# Fitting an antibody to a VOC family protein

The target is a VOC family protein from Actinomycetota, possibly a single domain of it, and the binder is an antibody Fv. All structures and effects here come from computer prediction, with nothing measured in a lab.

Target: MASFPALTHVAVTVSDLTASIEWYTRVFGAPPVLDEDEESGSYHHAVFALGGGTMFGLHAHTGAAPSGTFDERQVGLDHIAFGCTAAELEQWRSRLDELDIAHGGIKAAAYGSGLSFRDPDNIALEFFAPPG

Starting design: VH: QVQLQQSGAELVRPGTSVKVSCKASGYSSDAYYIQWIKQRPGQGLEWIGVIAASIGIIDYNANFKGKATLTADKSSSIVYMQLSSLTSDDSAVYFCARLESEGNKITAYWGQGTTLTVSS VL: DVVMTQTPLSLPVSLGDQASISCSSSQSLRNGWPSSYLHWYLQKPGQSPKLLIYKKSNRASGVPDRFSGSGSGTYFTLKISRVEAEDLGVYFCSQVDLLTQTFGGGTKLEIK

Backbone model:
Amino acid sequence: MASFPALTHVAVTVSDLTASIEWYTRVFGAPPVLDEDEESGSYHHAVFALGGGTMFGLHAHTGAAPSGTFDERQVGLDHIAFGCTAAELEQWRSRLDELDIAHGGIKAAAYGSGLSFRDPDNIALEFFAPPG
Amino acid sequence: QVQLQQSGAELVRPGTSVKVSCKASGYSSDAYYIQWIKQRPGQGLEWIGVIAASIGIIDYNANFKGKATLTADKSSSIVYMQLSSLTSDDSAVYFCARLESEGNKITAYWGQGTTLTVSS
Amino acid sequence: DVVMTQTPLSLPVSLGDQASISCSSSQSLRNGWPSSYLHWYLQKPGQSPKLLIYKKSNRASGVPDRFSGSGSGTYFTLKISRVEAEDLGVYFCSQVDLLTQTFGGGTKLEIK
């Protein structure tokens, strides 16, 4: 029996796809590999390729744009974390500062260190480094 | 507009190595998703691999693993392809290319090609 | 791994003729998350390939409306409604799966 498969992609719904594409392009350091209407017409998506074969999607659904912002206290997604080393975490803090993206600073705990920030819809994002 | 400028033609001996460059220039000149393609004289196109160093992506066609090595100079928007252990089968034109997707549209940028001749 | 097969290998035409070039894939192109795509290129002698049709049926910028693409499943067609001298060269289909490409063997369009 094969092992349980790895996570291959995550998609988030955004309120302003053009703005989110620009924001995530700056953060990820590369533009989307796909930017298209889904074949049925239900949504438009932009897909970013990340290291390790993982993909990150931005979806804009057909119809009225969502009027709310992300709230991790509602049932559903709490946050998305990107793994790095402790040295890389410092580099990402400096990069967020260069991009003028607010963040919570590096917070250390026994299980690792995190650097939290928000996308344009307040979606909770984190760079995470395990101990050592 | 992105432009891809490749290094000039190479005439080399079998058993040596060669390094071909591809420089991206234009308004958004970072070397994202640079692909390499081989074309032997009078033959079709063969995908070698892709590099997007800024996000840690390098991938190769299995037929070119050990033959081709892709690297990037992030500070200058230059991507390199090194071919090792050259034989006459490596004589070809090598293209770099980049596909961009924006708003349902695809734009393709191709370098001018670098001719490699491996001759004893 | 997808194999792309083009037919015919050579297509002699008279100016003003309609031309039709076929491309078949060994597997259906992926629809959905994320889709894989079928593109068409024209390569003139001594030149780099130039994108003609992307995502099966969309003309690239500057491509005349005499070029059209269609297809579904495993079978795709490029048509030229009225061949002009500038259309001569080798036509390639390409399957793009995110960051990889697989090319068809090419169809040489030539004046008889």

Numbering runs sequentially along each chain, and residues without a VH or VL label belong to the target.

At the start, CDR-H1 and CDR-H2 lie against the Gly29–Pro31 loop, while CDR-H3 follows the strand from Leu34 to Asp37. VL Trp33 rests on a sheet surface that includes His9, Val47 and His59, and VL Tyr37 and VL Lys55 meet Glu36. Each candidate is built on the running best and compared with it.

## 1. CDR-H1 and CDR-L1

Problem: What happens when VH Y33L is paired with VL P34N?

Solution: The candidate is expected to be a weaker binder and is dropped. VH Tyr33 originally covers Ala30, Pro31 and Val33 and hydrogen-bonds to Pro31's backbone, while VL Pro34 touches Leu34 and Met55. The variant cannot be placed reliably, so lost nonpolar contact is only a plausible cause.

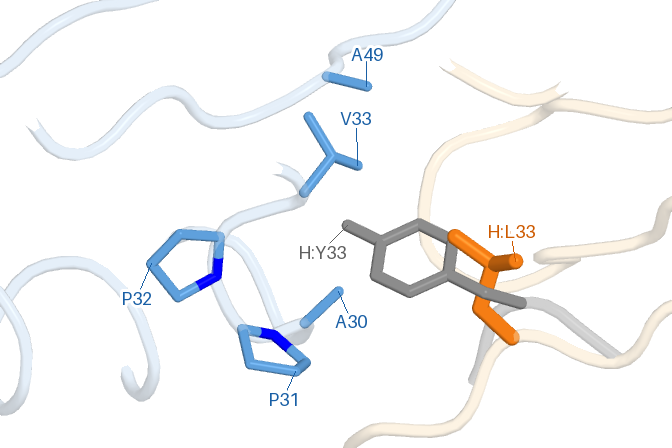
VH Y33L is overlaid on the earlier pose near Ala30, Pro31 and Val33, with the old side chain gray, the new one orange and the target blue. In every panel, a dashed line is a polar contact in that particular model; a bond that most other predictions lack is treated as absent in the text.

## 2. CDR-H1 and CDR-H2

Problem: How does VH Y33I fare alongside VH I55V?

Solution: Expected binding is about the same, so the starting design stays. VH Ile33 keeps Ala30 and Pro31 but gives up Val33 and the hydrogen bond. VH Val55 adds contact with Phe28 and Leu50 and a backbone bond to Gly51, while VH Ser101 loses its bond to Asp35. Gains and losses may cancel.

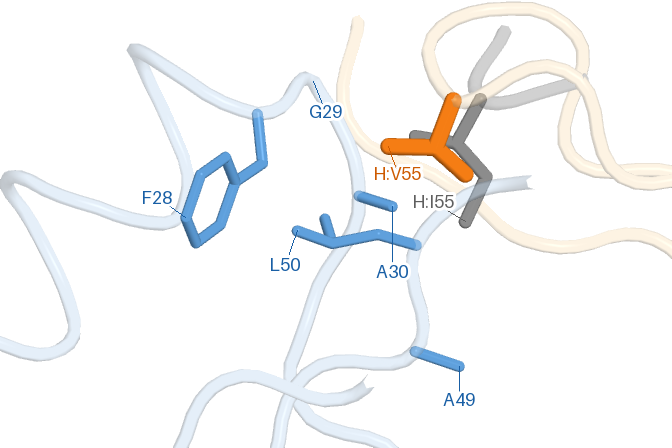
VH I55V is shown with Phe28, Ala30 and Leu50.

## 3. CDR-L1

Problem: What does VL P34V do alone?

Solution: It is expected to make a stronger binder and becomes the running best. Valine keeps proline's contacts with Leu34 and Met55 and also reaches Val47, while neighbouring VL Trp33 gains a hydrogen bond to His59. A compact, branched side chain seems to suit this hydrophobic patch.

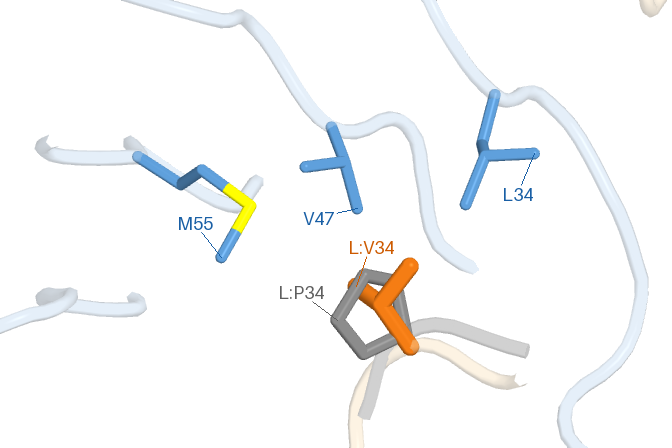
VL P34V sits beside Leu34, Val47 and Met55.

## 4. CDR-L3

Problem: What follows from VL L98K?

Solution: A far weaker binder is expected, and the leucine stays. It lies against Met55, whereas the lysine variant has no dependable pose. Placing a charge on a nonpolar surface may be the cost.

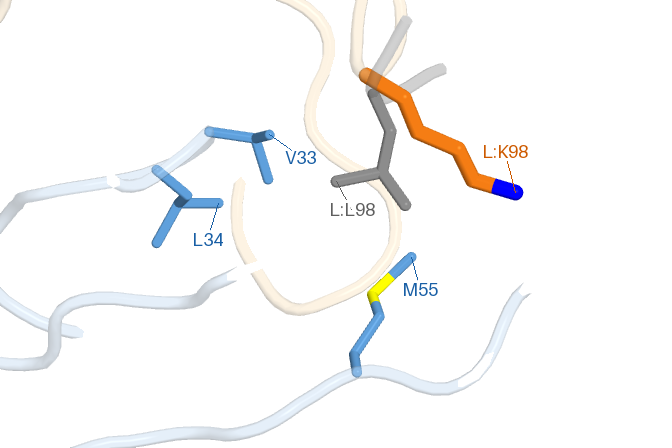
VL L98K is shown near Val33, Leu34 and Met55.

## 5. CDR-H3

Problem: How does the design respond to VH G103N?

Solution: This candidate is expected to be a stronger binder and is carried forward. Asparagine preserves glycine's backbone pairing with Asp35 and adds further hydrogen bonding from its own backbone to that residue. Being less flexible than glycine, it may steady the loop along the strand.

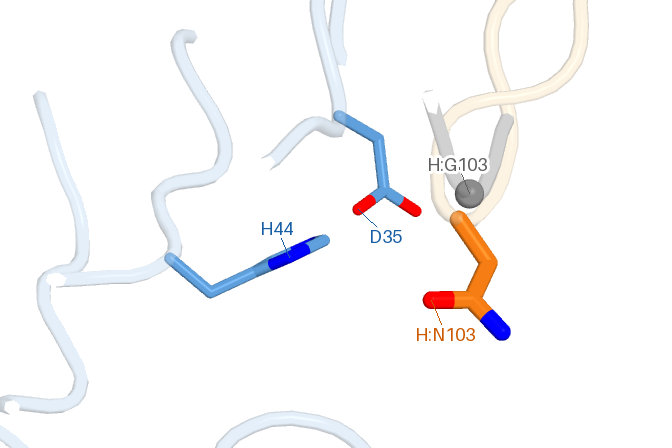
VH G103N appears with Asp35 and His44.

## 6. CDR-L1

Problem: What is the effect of VL N31K?

Solution: Expected binding is essentially unchanged, and the substitution is not kept. A hydrogen bond to Glu39 becomes a salt bridge. The charges match, but trading one polar contact for another may gain little on a flexible loop.

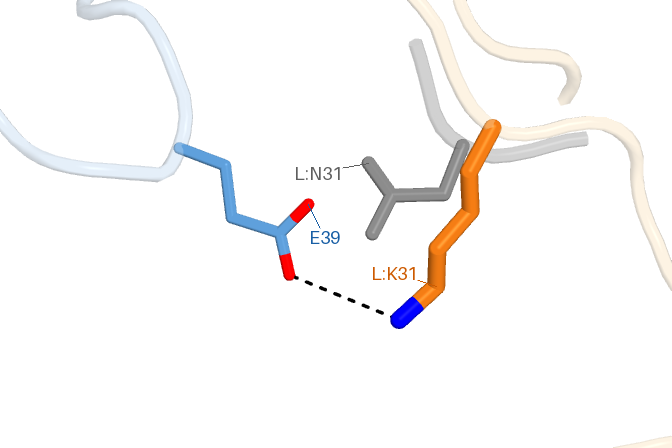
VL N31K is shown with Glu39.

## 7. CDR-H2, CDR-H3 and CDR-L1

Problem: What comes of combining VH S54Y, VH N104D and VL V34Y?

Solution: The result is expected to be a much weaker binder and is discarded. VH Asn104's hydrogen bonds to Asp35 and Asp37 vanish, as does VL Val34's contact with Leu34 and Val47. VH Tyr54 bonds to Arg95 in place of serine's partner, Gly29. Aspartate may be repelled by the acidic strand and VL Tyr34 may be too bulky, but neither is tested alone.

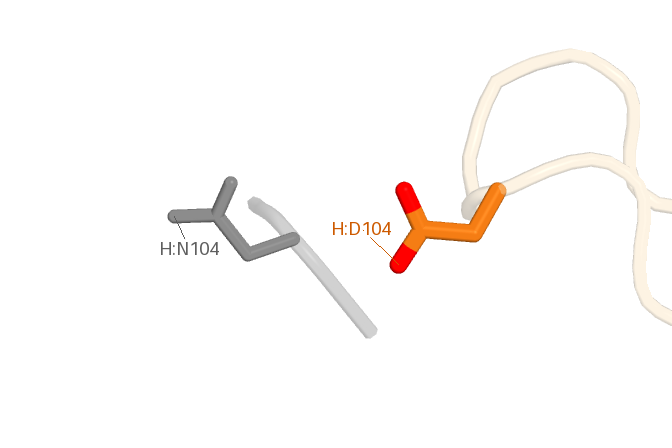
VH N104D is shown with the old binder laid onto the new pose and no target residue close enough to draw.

## 8. CDR-H1, CDR-H2 and CDR-L1

Problem: How do VH D30T, VH I55N and VL S35K work together?

Solution: They are expected to yield a stronger binder, the new running best. VH Asn55 trades isoleucine's contact with Ala30 for Gly29 and a hydrogen bond to Phe28's backbone. VL Lys35 forms a salt bridge with Glu39, which serine only grazed, and VH position 30 makes no lasting contact either way. The polar gains may outweigh lost contacts from VH Tyr32 and VH Tyr33, though no single substitution can be credited.

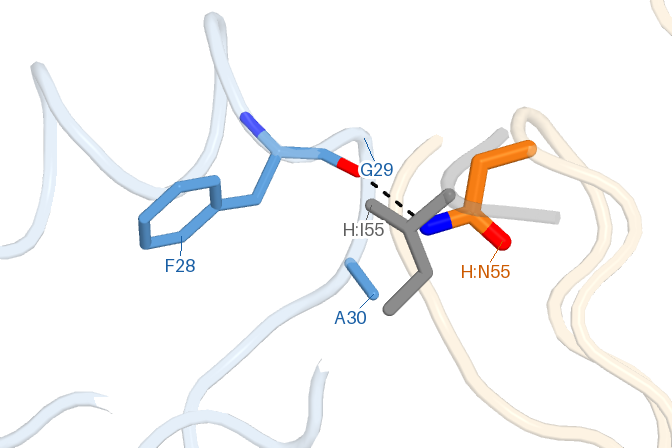
VH I55N is shown by Phe28, Gly29 and Ala30, with the old binder laid onto the new pose.

## 9. CDR-H2, CDR-H3 and CDR-L1

Problem: Where do VH I57V, VH K105M and VL Y37H lead?

Solution: To a binder expected to be weaker, so none is kept. VH Val57 holds Leu50 and adds Ala49, and VL His37 retains tyrosine's hydrogen bond to Glu36. VH Met105 reaches Val33, where lysine had no stable contact, but VH Ser101 and VH Asn103 lose backbone bonds to Asp35. That rearrangement of CDR-H3 may be the cost.

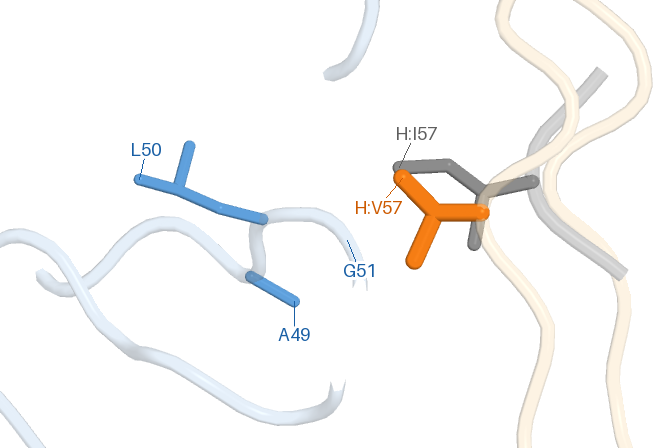
VH I57V lies near Ala49, Leu50 and Gly51.

## 10. CDR-H1, CDR-H2 and CDR-L2

Problem: What about VH A31T, VH A52M and VL K55F?

Solution: A weaker binder is expected, and the running best stands. VH Met52 settles against Ala30, but VH Thr31 leaves that residue and VH Asn55 loses Phe28 and Gly29. VL Phe55, being uncharged, cannot replace lysine's salt bridge with Glu36. Any of these losses could contribute.

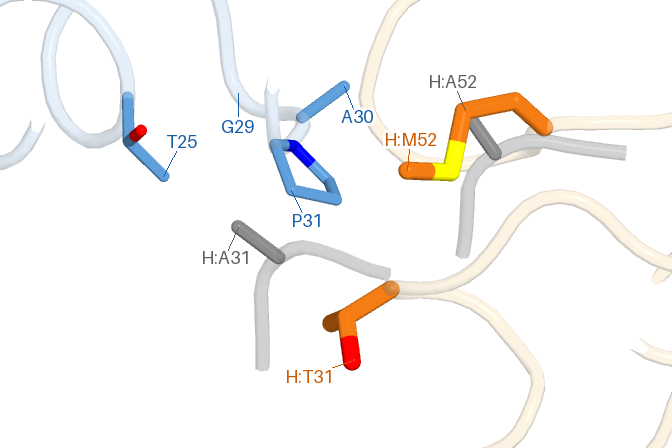
VH A31T and VH A52M are shown around Gly29, Ala30 and Pro31.

## 11. CDR-H2 and CDR-L1

Problem: What changes with VH N55S, VL V34M and VL K35Y?

Solution: This set is expected to be a weaker binder and is set aside. VH Ser55 bonds to Gly29's backbone instead of Phe28's. VL Met34 keeps Met55 but loses Leu34 and Val47, and VL Trp33 loses its bond to His59. VL Tyr35 touches Leu34, Glu36 and His45, leaving the Glu39 salt bridge to VL Arg30. A looser fit on the sheet is one possible cause.

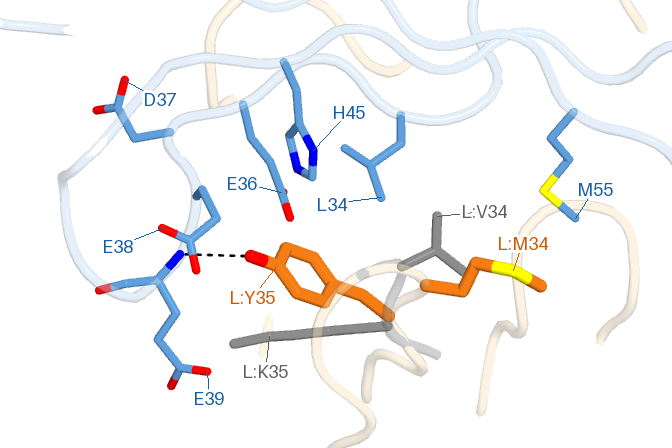
VL K35Y and VL V34M appear with Leu34, Glu36, Glu39, His45 and Met55.

## 12. CDR-H3

Problem: What does VH K105M do by itself?

Solution: It is expected to make a far weaker binder, so the lysine remains. As in candidate 9, methionine gains Val33 while VH Ser101 loses Leu34 and Asp35, and VH Asn103 loses its backbone pairing with Asp35. Lysine has no lasting target contact, yet it may support the loop's shape or complement the nearby acidic residues.

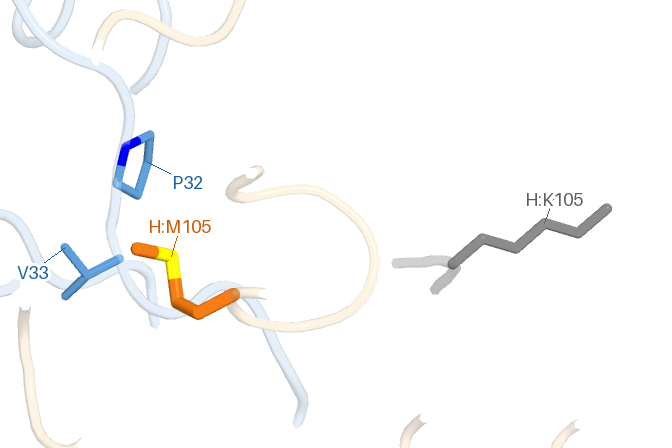
VH K105M is shown near Pro32 and Val33, with the old binder laid onto the new pose.

## 13. CDR-H1, CDR-H2 and CDR-L1

Problem: How do VH Y33N, VH N55M and VL Y37M turn out?

Solution: The expectation is a much weaker binder, and all are dropped. VH Asn33 only brushes Val33, where tyrosine also covered Ala30 and Pro31. VH Met55 exchanges the Phe28 hydrogen bond for contact with Ala30 and Leu50, and VL Met37 loses the bond to Glu36. The combination seems to mismatch both polar and nonpolar sites.

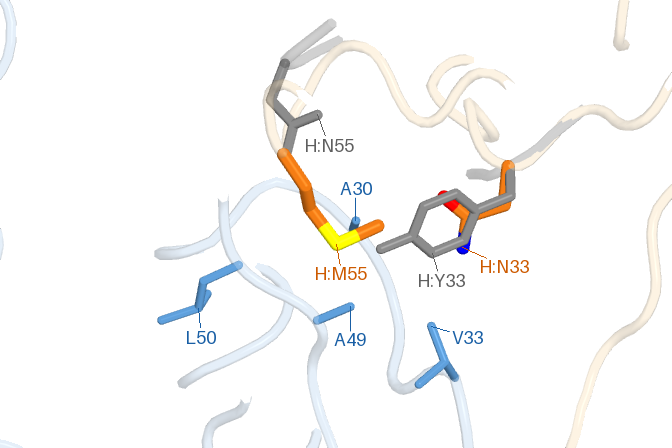
VH N55M and VH Y33N are shown with Ala30, Val33 and Leu50, the old binder laid onto the new pose.

## 14. CDR-H1

Problem: What is the result of VH A31S?

Solution: Expected binding holds about level, and the alanine is retained. Serine gives up the contact with Ala30, which suggests that this small contact contributes little.

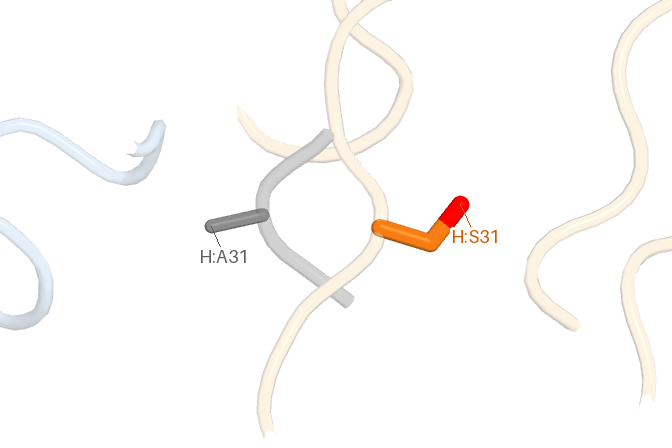
VH A31S is shown with the old binder laid onto the new pose and no target residue within drawing range.

## 15. CDR-H2, CDR-L1 and CDR-L2

Problem: What happens with VH I57W, VL W33M and VL K55R?

Solution: This candidate is expected to be a far weaker binder and goes no further. VH Trp57 touches Ala49 and bonds to Leu50's backbone, and VL Arg55 preserves the Glu36 salt bridge. VL Met33, however, keeps only His9, losing His45, Val47, Met55, Gly57 and His59. Removing the broad indole ring is the likeliest cause, though it is not isolated.

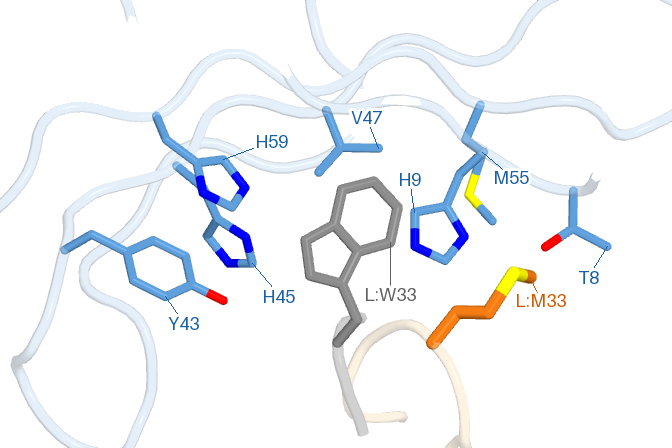
VL W33M is shown with His9, His45, Val47, Met55 and His59.

## 16. CDR-H2 and CDR-L1

Problem: How does VH S54G pair with VL Y37H?

Solution: A stronger binder is expected, and both substitutions are kept. VH Gly54 loses serine's hydrogen bond to Gly29, while VL His37 touches and hydrogen-bonds to Glu36 as tyrosine did. These contacts do not explain the gain.

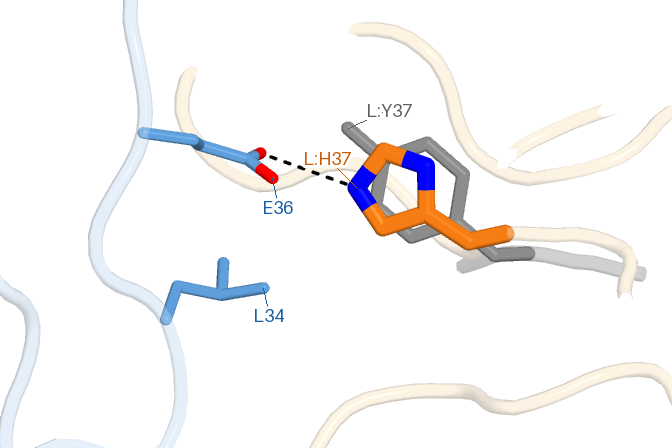
VL Y37H is shown beside Leu34 and Glu36.

## What this target wants

Candidate 16 is the overall best, with a confidently modelled interface, and is expected to be a far stronger binder than the start. It carries VH D30T, S54G, I55N and G103N, plus VL P34V, S35K and Y37H.

Final design: VH: QVQLQQSGAELVRPGTSVKVSCKASGYSSTAYYIQWIKQRPGQGLEWIGVIAAGNGIIDYNANFKGKATLTADKSSSIVYMQLSSLTSDDSAVYFCARLESENNKITAYWGQGTTLTVSS VL: DVVMTQTPLSLPVSLGDQASISCSSSQSLRNGWVKSHLHWYLQKPGQSPKLLIYKKSNRASGVPDRFSGSGSGTYFTLKISRVEAEDLGVYFCSQVDLLTQTFGGGTKLEIK

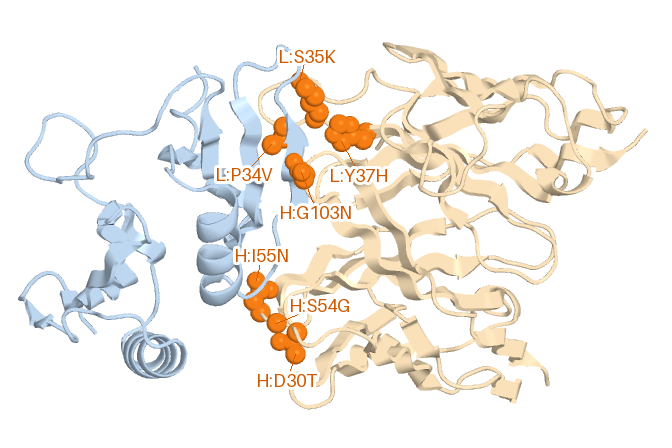
The final complex shows the target in pale blue and the binder in pale orange, with side chains changed from the start as orange spheres.

On the sheet, the predictions favor a broad aromatic at VL Trp33, a compact hydrophobe at VL Val34 and a nonpolar VL Leu98 against Leu34 and Met55. Near the Gly29–Pro31 loop, they favor designs with sizeable nonpolar cover from VH Tyr33 and a hydrogen bond from VH Asn55.

Along the acidic stretch, they favor neutral hydrogen bonding from VH Ser101, VH Asn103 and VH Asn104. The best design also offers Glu36 a polar partner in VL His37, and meets Glu36 and Glu39 with positive charges at VL Lys55 and VL Lys35.

The clearest substitutions to avoid are lysine at VL 98 and methionine at VH 105. Evidence from combinations also argues, less firmly, against an acid at VH 104, a larger residue at VL 34 and losing the ring at VL 33.